Designing a minibinder for the Orc1 BAH domain

The target was the BAH domain of origin recognition complex subunit 1 from Candida albicans.

Target sequence: EEFKVGDTIEITQGKGPEDPTTEYGLITEIKFGNSEFIEVIVDWFIRSSEIVGMPNDFFADNELLLTPFRSEVKFIDFIRPINVLSESQFADVVIDESNSHSTFLVKRATDNEGNFSDIFD

Starting binder: SPYTRFQEQRAELLLNILLRALRAGYRARYIGPNPEEEGEEEEVEEEVDFDPNNLEEIRRFRDEHFDSLARNRFRFIFEPEEQ

In silico complex, binder last:
Amino acid sequence: EEFKVGDTIEITQGKGPEDPTTEYGLITEIKFGNSEFIEVIVDWFIRSSEIVGMPNDFFADNELLLTPFRSEVKFIDFIRPINVLSESQFADVVIDESNSHSTFLVKRATDNEGNFSDIFD
Amino acid sequence: SPYTRFQEQRAELLLNILLRALRAGYRARYIGPNPEEEGEEEEVEEEVDFDPNNLEEIRRFRDEHFDSLARNRFRFIFEPEEQ
Repeated sequence: EEFKVGDTIEITQGKGPEDPTTEYGLITEIKFGNSEFIEVIVDWFIRSSEIVGMPNDFFADNELLLTPFRSEVKFIDFIRPINVLSESQFADVVIDESNSHSTFLVKRATDNEGNFSDIFD
Repeated sequence: SPYTRFQEQRAELLLNILLRALRAGYRARYIGPNPEEEGEEEEVEEEVDFDPNNLEEIRRFRDEHFDSLARNRFRFIFEPEEQ
């Protein structure tokens, strides 16, 4: 499986077999150390459903926000690529049951304190 | 720590966003696992009613709900400012 900087990936973060937690990340660096471990730096997204205090309909369905949080993760923890779209790309897509788990809009970032900023094409 | 670094950072971010909303006059209800019962799958719905300007109450809320915040096992329902 090949991947590159700029790819967006679903990554397991669960603490054991009964913890199905996954998170979404943007690959910003690939570190090729010794051949036994490929380590990757990701910037994390959060799901818009996690954000409180906004008016109804402030977020689009399937919207993620880019966070300033980053982690080193191992390639073995990658589950599958996801499709992150800009606002203009997202306007051309119909979300249905076949793609709703893998297709997302990102048009905003957040800082450490929850101040939002726009991401422009 | 039983949490990843991202889970801890996200929990703090989500708390900050909640505090900002409460300070702006929104009312919030928590829906998620009962913080007083370990491993419980039963969801509870409760009003978030601590004083968002009181550091001790903030700390107490954070400590009580941190697992739910870090594991993303909750949701908030909020209402606009009271009349």

All structures and binding effects described here were computed, and none should be taken as an experimental result.

With G32->P and V44->I in place, the first mutant was predicted to match the starting binder. Neither strand position had lasting contact with the target, before or after, which may explain the indifference. The starting binder remained the working design.

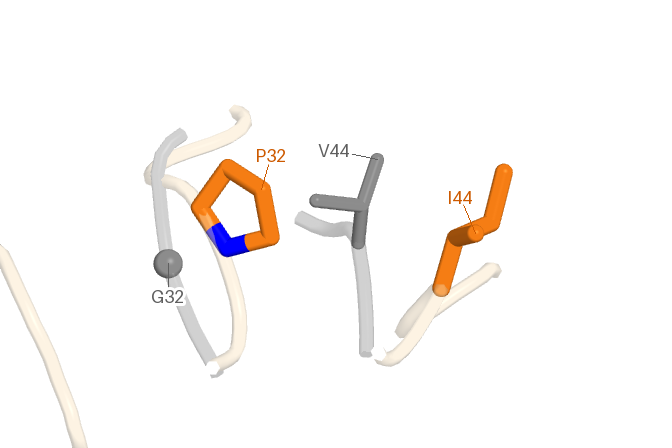
G32->P and V44->I, with old side chains gray and new ones orange; target residues, blue in close-ups, are too distant to appear. Here and below, any dashes link polar atoms that lie close in one sampled model; the text follows the consensus of the predictions, so the two can differ.

The next substitutions were Y3->P and F6->R, and the predicted hold on the target was far looser. Loop residue Y3 had only grazed the target's K15, but F6, in the first helix, had rested against the target's E23, W44, I46 and F69. A charged arginine probably suited that largely hydrophobic patch poorly, although the mutant could not be placed reliably and the proline may have contributed. Both were dropped.

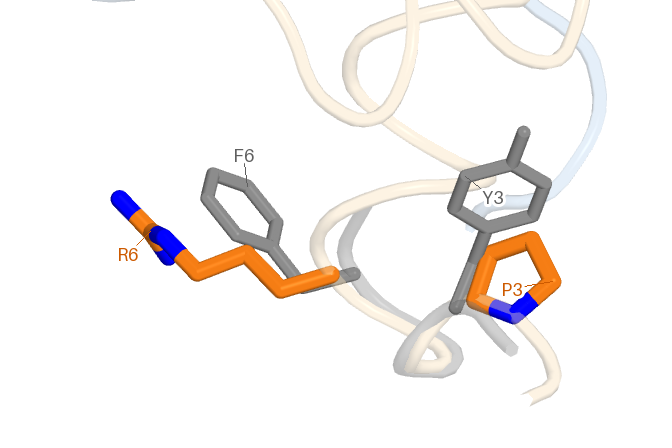
F6->R and Y3->P, with the old binder overlaid on the new pose and no target residue near enough to draw.

For predicted binding, L14->K with F78->Y was inconsequential. Lysine in the first helix lay against the target's E50 as leucine had, and tyrosine in the third strand covered the target's V52 and G53 as phenylalanine had. The working design stayed unchanged.

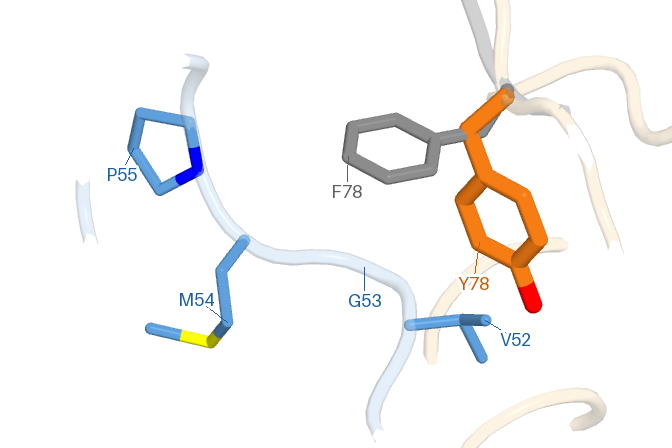
F78->Y beside target residues V52, G53, M54 and P55.

L13->N with F78->L was expected to make a far looser binder than the working design. In the first helix, L13 had leaned on the target's F69 and E113, while F78 had met its V52 and G53. Putting a polar amide against an aromatic ring was a plausible cost, but no trustworthy pose emerged to show it. Neither substitution was kept.

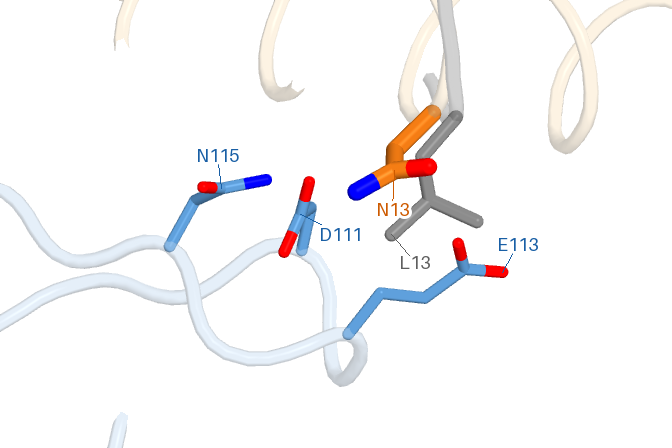
L13->N, with the old binder overlaid on the new pose, near target residues D111, E113 and N115.

When it came to R20->T with F78->I, modelled binding stayed about where it was. R20, in the first helix, had hydrogen-bonded to the target's N115 and the backbone of its E113 and G114, whereas threonine made no lasting contact. Isoleucine preserved the packing against the target's V52 and G53. The pair was not kept, but it suggested that neither the arginine nor the ring was essential.

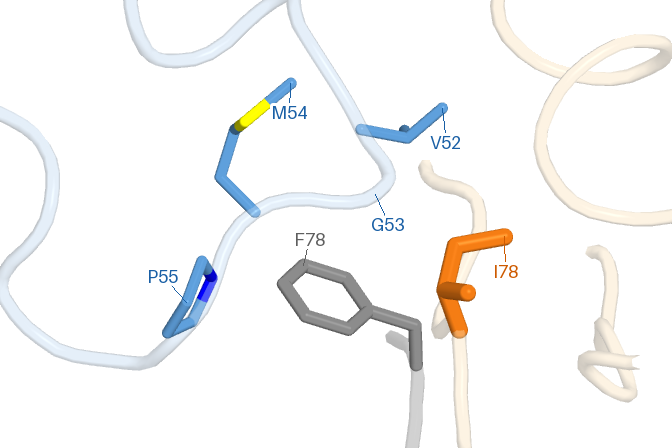
F78->I beside target residues V52, G53, M54 and P55.

After L55->E and N72->G, the binder was predicted to bind more tightly, and this mutant became the working design. Position 55, in the second helix, had no stable contact with the target either way. Loop residue N72 had hydrogen-bonded to the target's E50, which glycine only brushed. These contacts did not explain the gain.

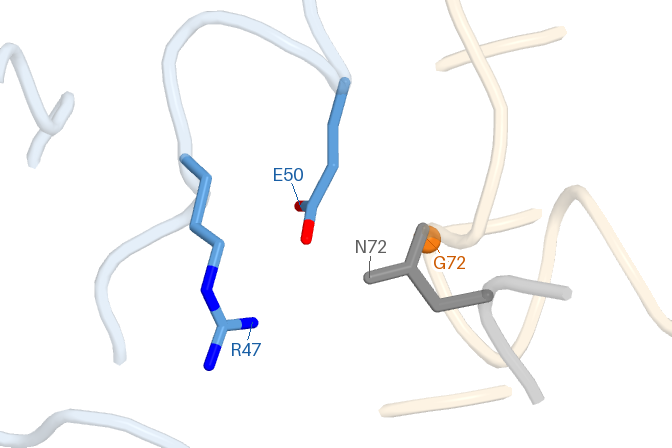
N72->G near target residues R47 and E50.

With S68->N and F74->M added, the binder was predicted to outbind the working design by a wide margin, and both were carried forward. Position 68, in the second helix, stayed off the interface. Loop residue F74 had lain against the target's V52, while methionine just skimmed its E50.

The benefit may have been indirect. The binder's L14 now met the target's I51, its N16 hydrogen-bonded to the target's N112 backbone, and its R75 reached the target's G53, although its R20 lost hydrogen bonds to the target's backbone. Neither substitution could be credited alone.

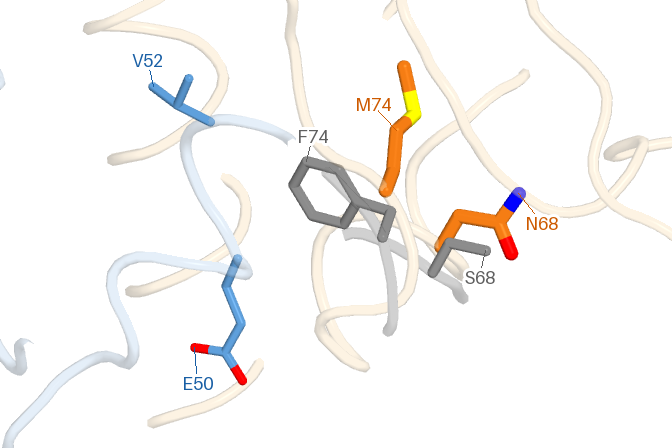
F74->M and S68->N, with target residues E50 and V52.

Next came Q9->M and R20->L, and the computed hold was neither tighter nor looser. Methionine in the first helix sat against the target's F69 as glutamine had. Leucine exchanged a hydrogen bond to the target's N115 for packing against its G114, again suggesting some tolerance at position 20. The pair was set aside.

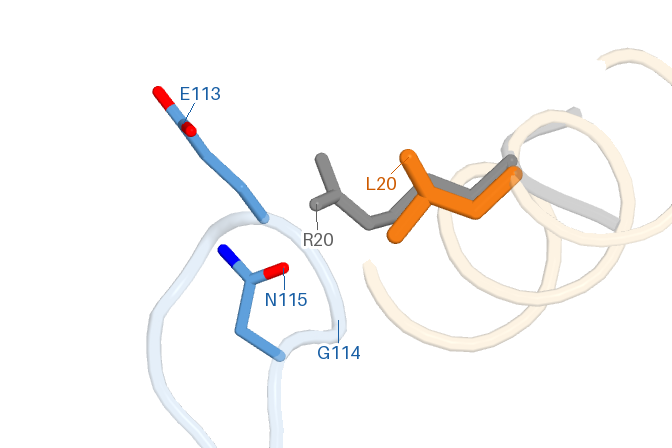
R20->L beside target residues E113, G114 and N115.

For predicted binding, T4->D with F76->Q was very harmful, and neither was retained. Aspartate in the opening loop gained a salt bridge to the target's K15. In the third strand, F76 had made backbone hydrogen bonds with the target's I51 and G53; glutamine kept the G53 bond and touched V52, but lost the I51 bond. The binder's I17 also left the target's I51, and its N16 left the target's N112 and E113. Disturbed strand pairing and helix packing may have outweighed the new charge pair.

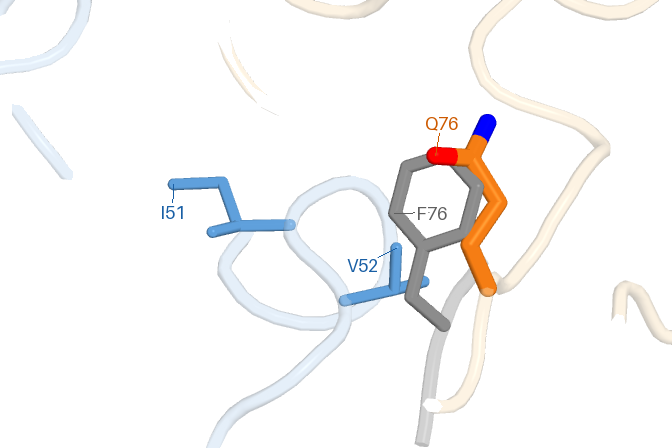
F76->Q beside target residues I51 and V52.

L13->H with N16->F made a much looser binder in the predictions, so the working design stood. L13 had nestled against the target's F69 and T110, and the more polar histidine met F69 and N112 instead. One helical turn along, phenylalanine still touched the target's E113 but had no side-chain donor to replace asparagine's hydrogen bond to the N112 backbone. Either change could have been responsible.

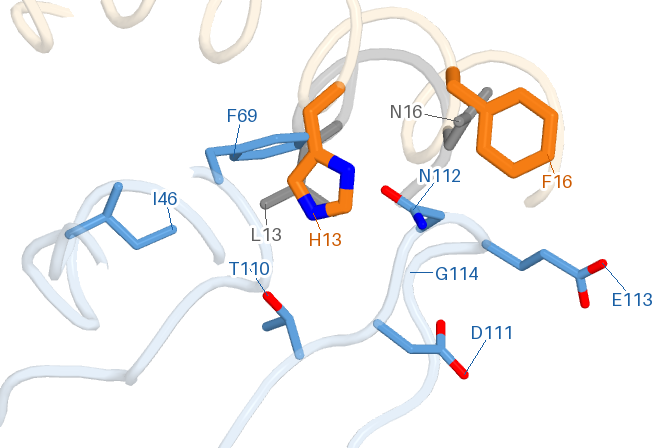
L13->H and N16->F among target residues including F69, T110, N112 and E113.

As for Q9->W with L14->W, modelled binding got much worse, and both were discarded. W9 spread over the target's T67, P68 and F69 and hydrogen-bonded to its N112. W14 covered the target's I46, E50 and I51 and hydrogen-bonded to E50. However, the binder's R10 lost its salt bridge to the target's E50, and its L13 came off the target's F69. The bulky rings seemed to gain their contacts by displacing more useful ones.

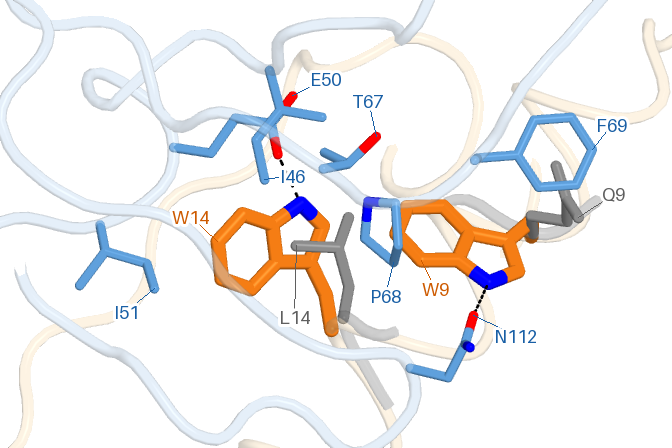
Q9->W and L14->W among target residues including I46, E50, F69 and N112.

After L13->V and R20->N, the binder was expected to bind more loosely, and the pair was dropped. Valine still reached the target's F69 but no longer its T110. Asparagine bonded to the target's E113 backbone in place of N115, and the binder's L14 and I17 both lost touch with the target's I51. Given the earlier tolerance at position 20, the shorter, less helix-friendly valine was the likelier cause.

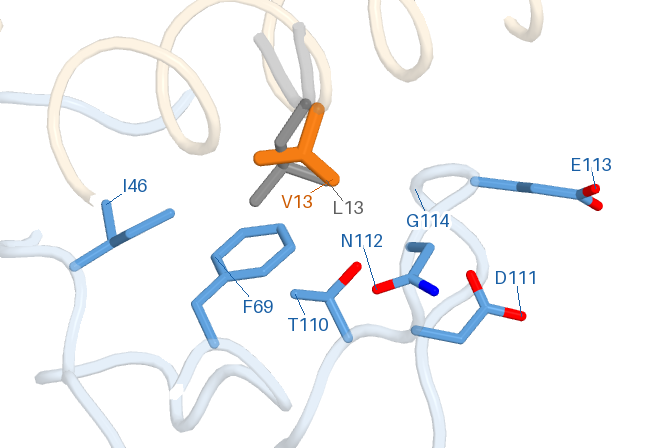
L13->V among target residues including I46, F69 and T110.

With F6->R and R20->Y in place, the binder was predicted to fall far short of the working design, and neither was kept. F6 had fitted against the target's E23, W44 and F69, and R20 had bonded to its N115. The mutant had no dependable pose. Both mutants carrying R6 fared this way, which pointed toward position 6, although that substitution was never tested alone.

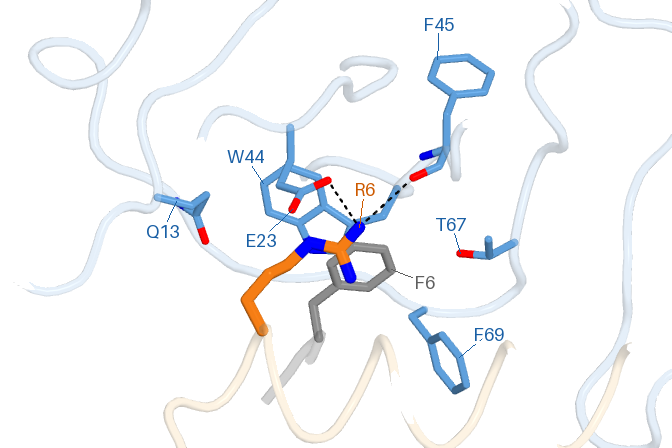
F6->R with target residues including E23, W44 and F69.

The substitutions T4->S and G72->R followed, and the predicted hold was slightly tighter, so both were kept. T4 had only skimmed the target's Q13 and K15, whereas serine hydrogen-bonded to Q13. Where glycine had hardly reached the target, arginine formed salt bridges with its E23 and E50 and a hydrogen bond to its T22 backbone. A positive charge suited those acidic residues, though repulsion from the target's nearby R47 may have limited the gain.

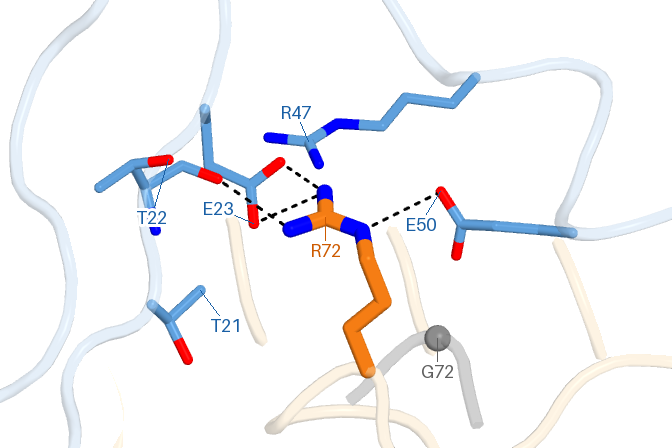
G72->R among target residues T21, T22, E23, R47 and E50.

That mutant was the best overall, with a confidently modelled interface and far better predicted binding than the start. It carried T4->S, L55->E, S68->N, F74->M and, by way of glycine, N72->R.

Final binder: SPYSRFQEQRAELLLNILLRALRAGYRARYIGPNPEEEGEEEEVEEEVDFDPNNEEEIRRFRDEHFDNLARRRMRFIFEPEEQ

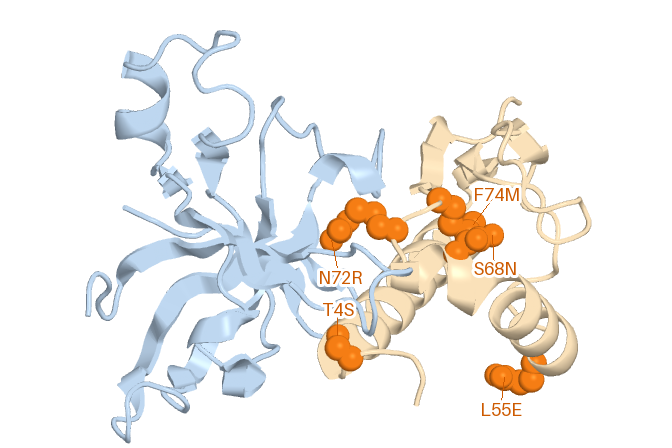
The final complex, with the target pale blue, the binder pale orange and side chains that differ from the start as orange spheres.

Substitutions always came in pairs, so lessons about single positions were inferences. The predictions favored a first helix with a hydrophobic face: an aromatic F6 against the target's W44 and F69, leucine at 13 against its I46 and F69, and I17 against its I51, M54 and F116. Alongside, the backbone of the binder's F76 and F78 paired with the target's E50 and V52.

Around that core, the favored design set arginines at 10 and 72 against the target's E23 and E50, and at 71 against its D19, with small hydrogen-bonding side chains at 4 and 16. Binder positions 20 and 78 accepted several replacements. The predictions argued against mutants with arginine at 6, a polar or shorter residue at 13, glutamine at 76, or tryptophans at both 9 and 14, even where these brought new contacts.